Researcher: An exposed strand edge offers backbone hydrogen bonds, but a partner must also accommodate the mix of oily and charged side chains around it. That is the problem at this site on Skp, a periplasmic chaperone for outer membrane proteins, from Flavobacteriales.

The target sequence is: MKKFLLLFIPLLCFTVFANAQKIGVVDTDYILSKLPQYKEAEVRLNEQITNWQNEIQTLQTEFEKKKTTLENEKVLLIGDQLKLRQKEVDDLDKKIKGMINNRFGSMGEINNARSNLTKPFQDLIWGAIKTVSEKNTLGIVLDKSNNISVIFLDKRYDYTDKVLDLLLKNSPAKNTETEAKPGKRNATEERTEKIRVMKAKGSKAFGEETKQSN

The starting minibinder, of 69 residues, is: PNLPAALAEMLRLIAGQDLWIFERRDGDELVVRIHKGDRVYFRIYPFSDENADDVFGQVVRLVEEVVNA

Computed backbone of the complex, before any changes:
């Protein structure tokens, strides 16, 4: 009697845990490229980059003109006149190199501008993937954006359009009235603190277990 | 293990769990997120075609660790 009941309990436990979880694939780069607010923010970033390039080009043109003028006149200049003119040329060269490094260098403003552009939309895509995964019993989701081995998966496993459709339904136009321009951010908005993106380091910070990293 | 084998093992490990896995290749890195209830676990692995099967084995071990946590 008791041994019969003990055998029955393990069998019932196995049947309760027999859930069919599925594998899904999403193309997050494609999703990002189809979000209107991301497209608009990307246009604004490209305009800012063009403005930086134009500023530098204007100064480069001035530098080349001053350099050429000095080379043509230098036989007529003496002592302090030559030193003054050479310093003007050298100072402009230093200014141009400083601007290039400040905007486009390895620690340049362009890196922060790209990160600020992309990060909020990555968080939105994550939320949509979670919702779609729960509704469709997905146990594993693979991002196929840069994964060649998933290119050949059957379209039945591709949830890209479901994730995109969810994002487009939940994306009211006015949520992005505060523009994504670098350097315009007000200090007061960071106290609202749902912004885990304030940890600028993405890869290593996500390697630790935290409740706030959702 | 190759990718199909690793995926099969991960599905077996997470069966009946409140757990799901997201994987993305980001250049020379594989980013793995594991959601267990309200908790999120991240790992980032150096990743290439040369070491892919070894990294997939490491991901399977990470999933097993999270399941048992």
């Amino acid at each position: 009697m008791k041994k019969f009941l003990l055998l029955f309990i393990p069998l019932l436990c196995f049947t309760v845990f027999a859930n069919a979880q599925k594998i899904g694939v999403v193309d997050t780069d494609y999703i990002l490229s189809k979000l209107p607010q991301y497209k608009e923010a990307e246009v604004r970033l490209n305009e800012q980059i063009t403005n930086w390039q134009n500023e530098i080009q204007t100064l480069q043109t001035e530098f080349e003109k001053k350099k050429t003028t000095l080379e043509n006149e230098k036989v007529l200049l003496i002592g302090d006149q030559l030193k003054l003119r050479q310093k003007e040329v050298d100072d402009l060269d230093k200014k141009i190199k400083g601007m290039i490094n400040n905007r486009f260098g390895s620690m340049g403003e362009i890196n922060n501008a790209r990160s600020n552009l992309t990060k909020p939309f990555q968080d939105l895509i994550w939320g949509a993937i979670k919702t779609v995964s729960e509704k469709n019993t997905l146990g594993i989701v693979l991002d196929k954006s840069n994964n060649i081995s998933v290119i050949f998966l059957d379209k039945r496993y591709d949830y890209t359009d479901k994730v995109l459709d969810l994002l487009l339904k939940n994306s009211p136009a006015k949520n992005t009235e505060t523009e994504a321009k670098p350097g315009k951010r007000n200090a007061t908005e960071e106290r609202t603190e749902k912004i885990r993106v304030m940890k600028a380091k993405g890869s290593k910070a996500f390697g630790e277990e935290t409740k706030q990293s959702n | 293990p190759n990718l199909p084998a690793a995926l099969a093992e991960m599905l077996r490990l997470i069966a009946g769990q409140d757990l799901w896995i997201f994987e993305r290749r980001d250049g020379d890195e594989l980013v793995v997120r594991i959601h267990k209830g309200d908790r999120v676990y991240f790992r980032i692995y150096p990743f290439s075609d040369e070491n892919a099967d070894d990294v997939f084995g490491q991901v399977v071990r990470l999933v097993e660790e999270v399941v048992n946590a």

Modeller: The binder's first strand pairs with the target's Gly139 to Asp143, and its first helix lies alongside. All structures and binding changes here are computed rather than measured, reflecting how a prediction model rates each variant's interface. Each variant is compared with the reference, the best design so far.

Researcher: What does Phe42Tyr do in the binder's third strand?

Modeller: Computed binding stays about level, so the start remains the reference. Phenylalanine only grazes target Gly207 and Glu208, and tyrosine finds no lasting partner. The pose shifts and binder Arg24 gains polar contacts, without evident benefit.

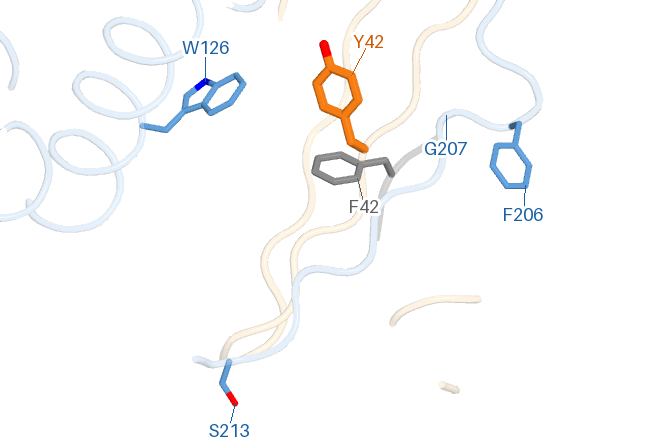
Phe42Tyr, with the old side chain gray, the new one orange, and target Trp126, Phe206, Gly207 and Ser213 blue. In every panel, a dashed line is a polar contact in that particular model; the discussion ignores those that don't recur across predictions.

Researcher: And Glu23Leu, in the first strand?

Modeller: The modelled interaction gets stronger, making this the reference. Both residues form backbone hydrogen bonds with target Val141 and Asp143 and rest against Leu142, an oily neighbour that probably suits leucine better than a carboxylate. As the pose shifts, binder Arg24 gains a hydrogen bond to target Thr28 and salt bridges to Asp29 and Asp143.

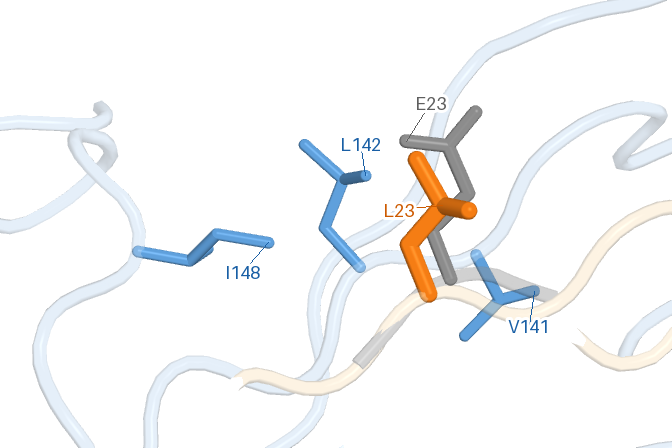
Glu23Leu beside target Val141, Leu142 and Ile148.

Researcher: What about Leu23His/Arg24Val, on the same strand?

Modeller: Computed binding goes down sharply, and no reliable pose emerges. Histidine brings polarity to the position facing target Leu142, while valine cannot make arginine's salt bridges. Either substitution could be responsible.

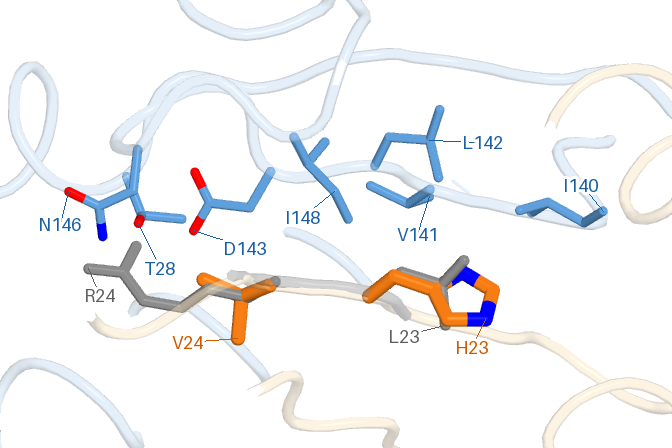
Leu23His/Arg24Val laid onto the earlier pose, with target Thr28, Leu142 and Asp143.

Researcher: How does the loop substitution Gln17Met fare?

Modeller: The modelled interaction is essentially unchanged, and Gln17 stays. Its hydrogen bond to target Gln21 uses the binder's backbone, which methionine supplies equally well.

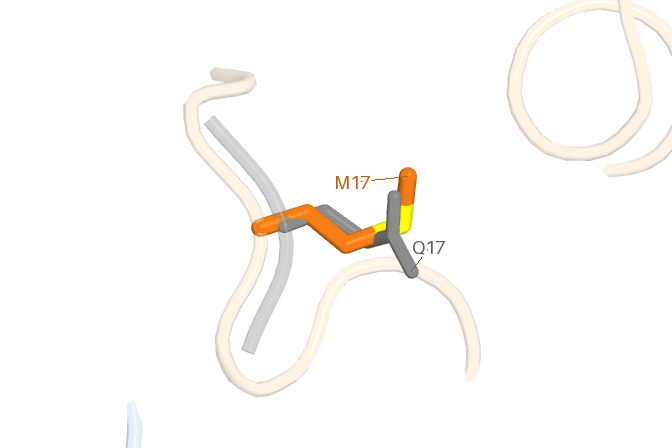
Gln17Met, with the old binder laid onto the new pose and no target residue near enough to draw.

Researcher: And Ile21Lys, in the first strand?

Modeller: The modelled interaction gets much weaker, with the binder's placement uncertain. Isoleucine lies against target Ile140 while its backbone bonds to Gly139 and Val141. Burying a charge beside those bonds is probably costly.

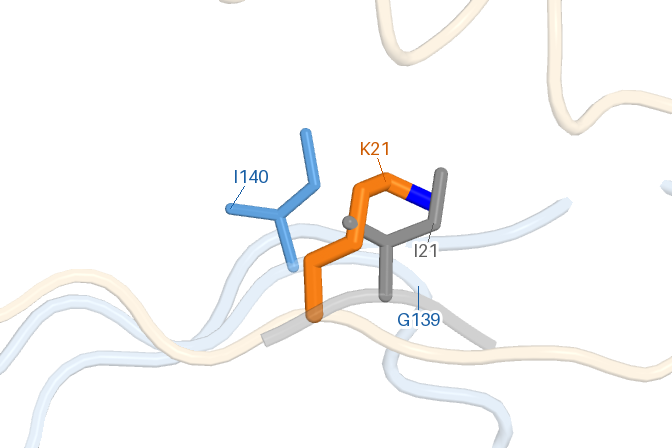
Ile21Lys with target Gly139 and Ile140.

Researcher: What happens next door with Phe22Arg?

Modeller: Computed binding goes far down, leaving no trustworthy pose. The phenyl ring contacts target Trp126, Ile129 and Val141, plus Thr28 and Asp143. Despite that nearby acid, the patch seems too hydrophobic for arginine.

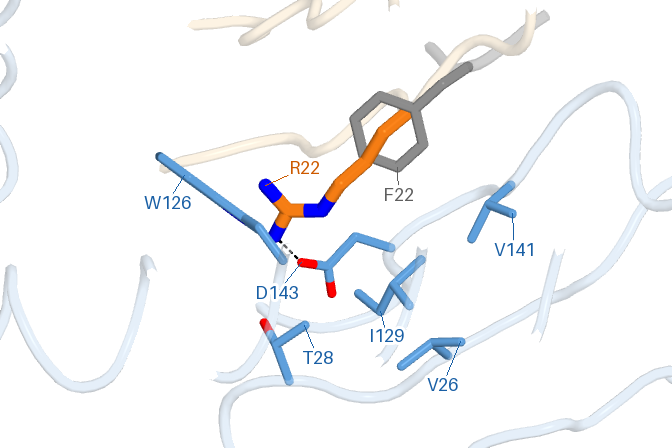
Phe22Arg among target Trp126, Ile129, Val141 and Asp143.

Researcher: How does Leu23Tyr compare?

Modeller: It makes the modelled interaction weaker, so Leu23 stays. Tyrosine keeps the backbone bonds and touches target Ile140 as well as Leu142, but the pose shifts and binder Leu30 loses target Ile148. The larger ring may be an awkward fit.

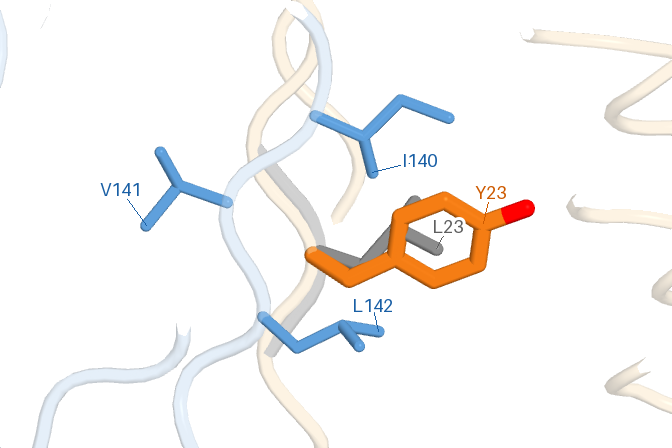
Leu23Tyr near target Ile140, Val141 and Leu142, with the old binder laid onto the new pose.

Researcher: And Pro4Ala/Ile21Val, in the first helix and first strand?

Modeller: Computed binding hardly moves, and neither is kept. Position 4 has no stable target contact either way. Valine preserves the backbone bonds but loses the packing against target Ile140, suggesting that a smaller hydrophobic residue is tolerable here.

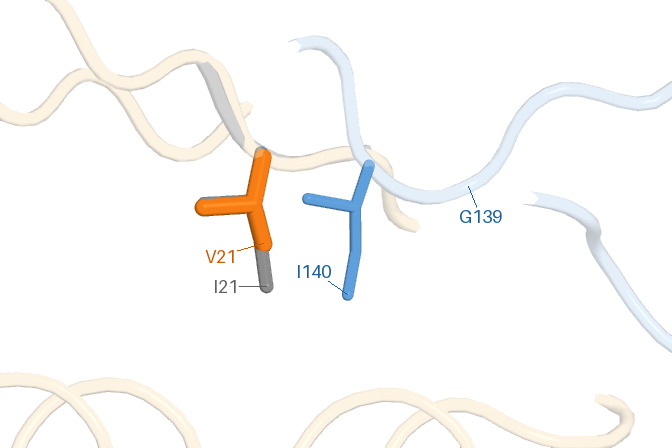
Ile21Val with target Gly139 and Ile140.

Researcher: What does Phe22Leu give?

Modeller: A weaker modelled interaction. Of the ring's partners, leucine retains only target Val141, and binder Arg24 loses its links to target Thr28 and Asp29. Being hydrophobic is apparently not enough without the ring's breadth, and Phe22 stays.

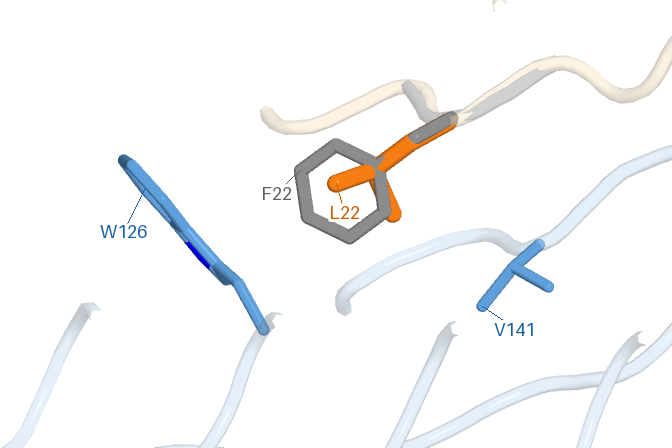
Phe22Leu near target Trp126 and Val141, with the old binder laid onto the new pose.

Researcher: What about His35Ala, in the second strand?

Modeller: Computed binding goes up, and this becomes the reference. Histidine has no persistent target contact, and alanine merely brushes target Lys130. However, binder Trp20 gains contact with target Trp126 and a hydrogen bond to Ser133, so the smaller residue may let it settle. Binder Gln17 loses its backbone bond.

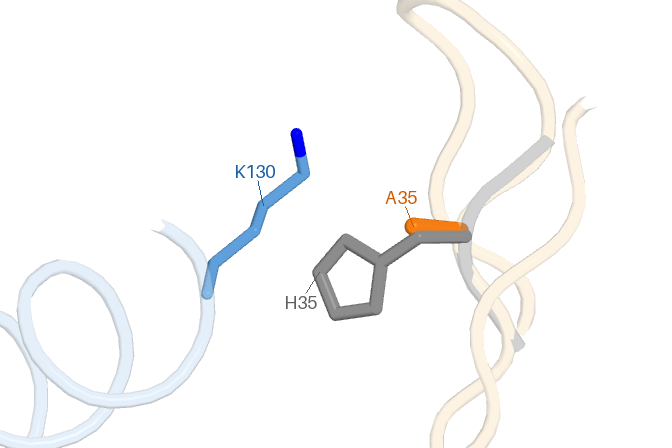
His35Ala near target Lys130, with the old binder laid onto the new pose.

Researcher: And Met10Lys/Phe22Trp?

Modeller: The modelled interaction becomes far weaker, with no dependable pose. Met10, in the first helix, lightly touches target Ile140, where a charge may be unwelcome. Tryptophan may also overfill Phe22's site, but the two effects cannot be separated.

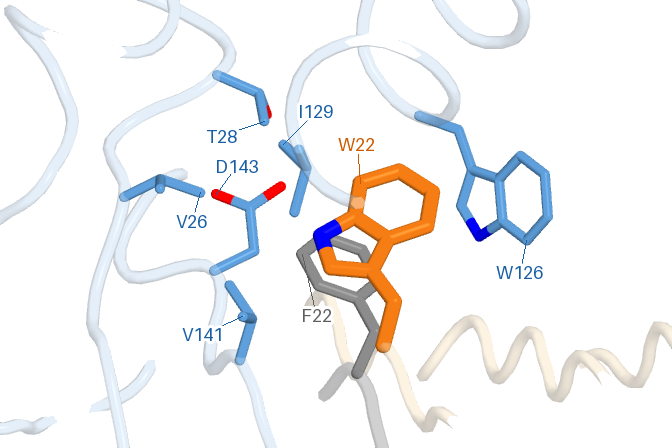
Phe22Trp among target Trp126, Ile129, Val141 and Asp143.

Researcher: How about Glu65Phe, in the second helix?

Modeller: Computed binding holds steady, and the reference stands. Although the pose shifts, neither side chain consistently reaches the target, so the ring adds no lasting contact.

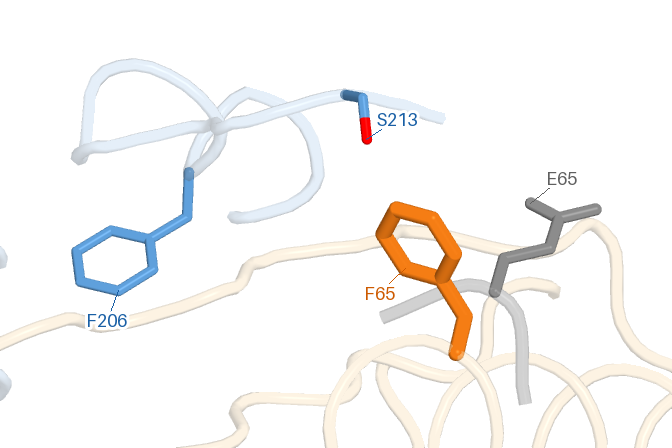
Glu65Phe with target Phe206 and Ser213.

Researcher: What comes of Trp20Thr/Leu23Tyr, both in the first strand?

Modeller: Computed binding goes down steeply. Tryptophan spans target Trp126, Ile129, Lys130, Ser133, Gly139 and Val141, whereas threonine only touches Ser133 and bonds to the backbone of Leu138. Tyr23 keeps the strand pairing. The lost coverage probably matters, but tyrosine alone is unfavorable in an earlier reference and may share the blame.

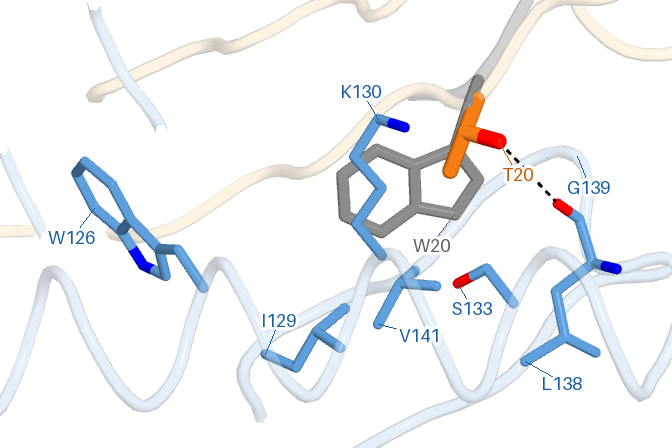
Trp20Thr with target Trp126, Ile129, Ser133 and Leu138.

Researcher: And Val40Glu, in the third strand?

Modeller: The modelled interaction grows stronger, so Glu40 joins the reference. Valine simply leans on target Trp126, while glutamate hydrogen-bonds to it and forms a salt bridge with Lys130. An indole NH and a positive charge both suit a carboxylate, which plausibly explains the gain. The pose also shifts: binder Leu3 reaches target Ile151, and binder Trp20 trades target Trp126, Ile129 and Lys130 for Glu134 and Thr137.

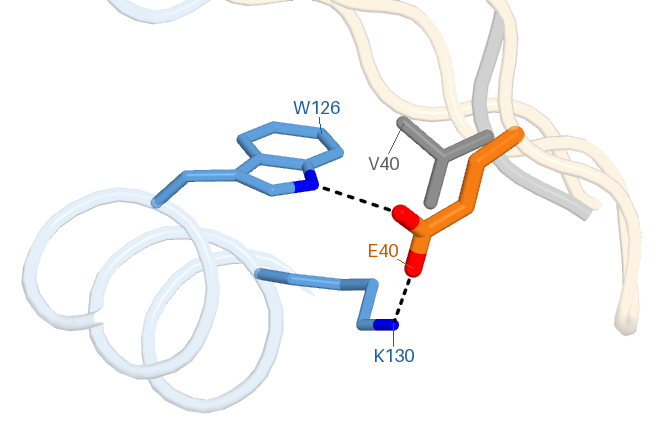
Val40Glu near target Trp126 and Lys130, with the old binder laid onto the new pose.

Researcher: What does Leu11Gln do in the first helix?

Modeller: Computed binding goes down, so Leu11 stays. Leucine covers target Gln21, Ile23 and Ile140. Glutamine keeps Ile23 and bonds to the backbone of Gln21, which apparently does not repay the lost hydrophobic packing.

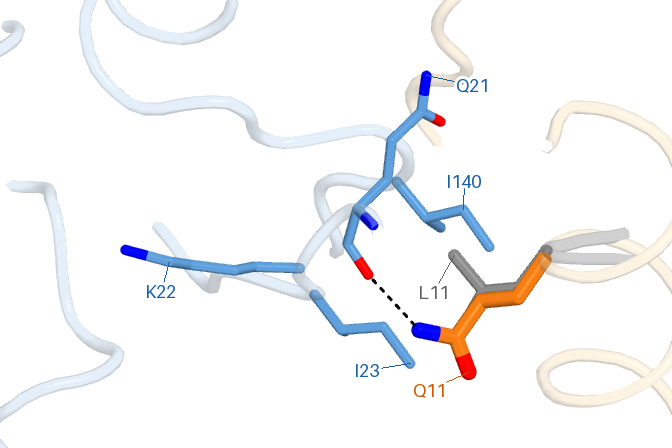
Leu11Gln with target Gln21, Lys22, Ile23 and Ile140.

Researcher: And Leu7Phe, one turn away?

Modeller: The modelled interaction is much weaker, and the binder cannot be placed with confidence. Leucine nestles among target Ile23, Ile140 and Leu142, where a rigid ring may not fit.

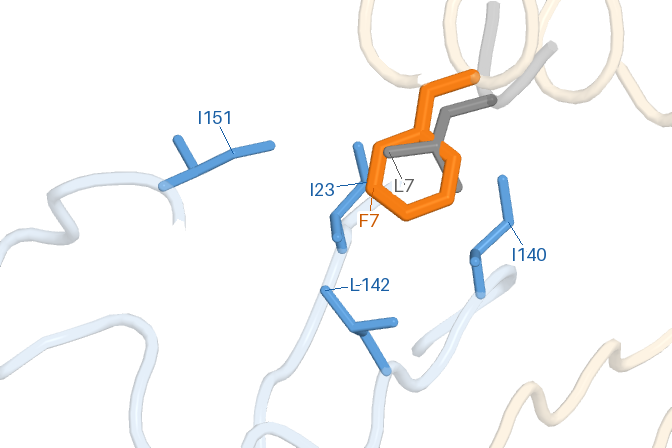
Leu7Phe among target Ile23, Ile140, Leu142 and Ile151.

Researcher: What about Leu19Asn/Trp20Leu, in the first strand?

Modeller: Computed binding goes up, and both substitutions are kept. Position 19 only skims target Gln21 and Gly139, with asparagine also brushing Leu138. Binder Leu20 recovers target Trp126, Ile129 and Lys130 while retaining Ser133 and Gly139, although binder Ala35 loses its contact with Lys130. Leucine may fit better with Glu40 present, but neither substitution is tested alone.

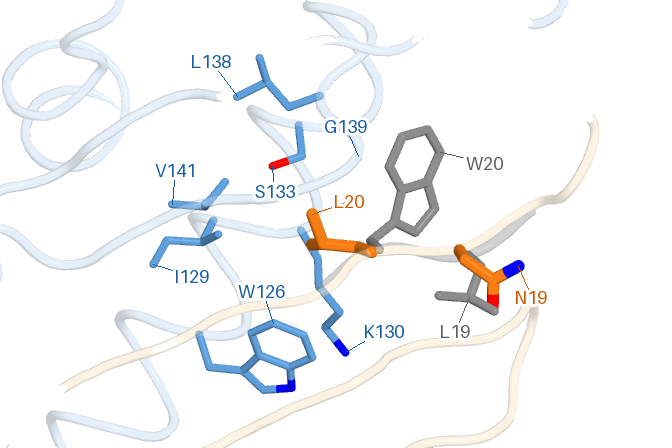
Leu19Asn/Trp20Leu with target Trp126, Ile129, Lys130, Ser133 and Gly139.

Researcher: Which design ranks highest overall?

Modeller: That one, carrying Leu19Asn/Trp20Leu/Glu23Leu/His35Ala/Val40Glu. Its modelled interaction is far stronger than the start's, and its interface is predicted with confidence.

Its sequence is: PNLPAALAEMLRLIAGQDNLIFLRRDGDELVVRIAKGDREYFRIYPFSDENADDVFGQVVRLVEEVVNA

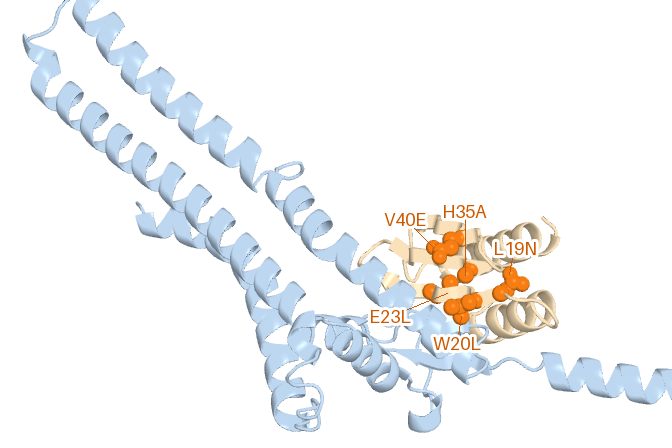
The final complex, with the target pale blue, the binder pale orange and side chains that differ from the start as orange spheres.

Researcher: So what does this target want from a binder?

Modeller: The predictions favor a strand whose positions 21 and 23 pair with the backbone of target Gly139, Val141 and Asp143. Its side chains should be hydrophobic and well sized: isoleucine or valine at 21, phenylalanine at 22 and leucine at 23. Leucine at 20, together with Asn19, also does well.

Around that strand, they favor binder leucines at 7 and 11 against target Ile23 and Ile140, a small residue at 35, and glutamate at 40 facing target Trp126 and Lys130. Binder Arg24 and Arg33 form salt bridges with target Asp143 and Asp123 respectively, though their separate contributions are untested. The predictions argue against positive charge at 21 or 22, glutamate or tyrosine at 23, a smaller side chain at 22, a polar one at 11 and an aromatic ring at 7.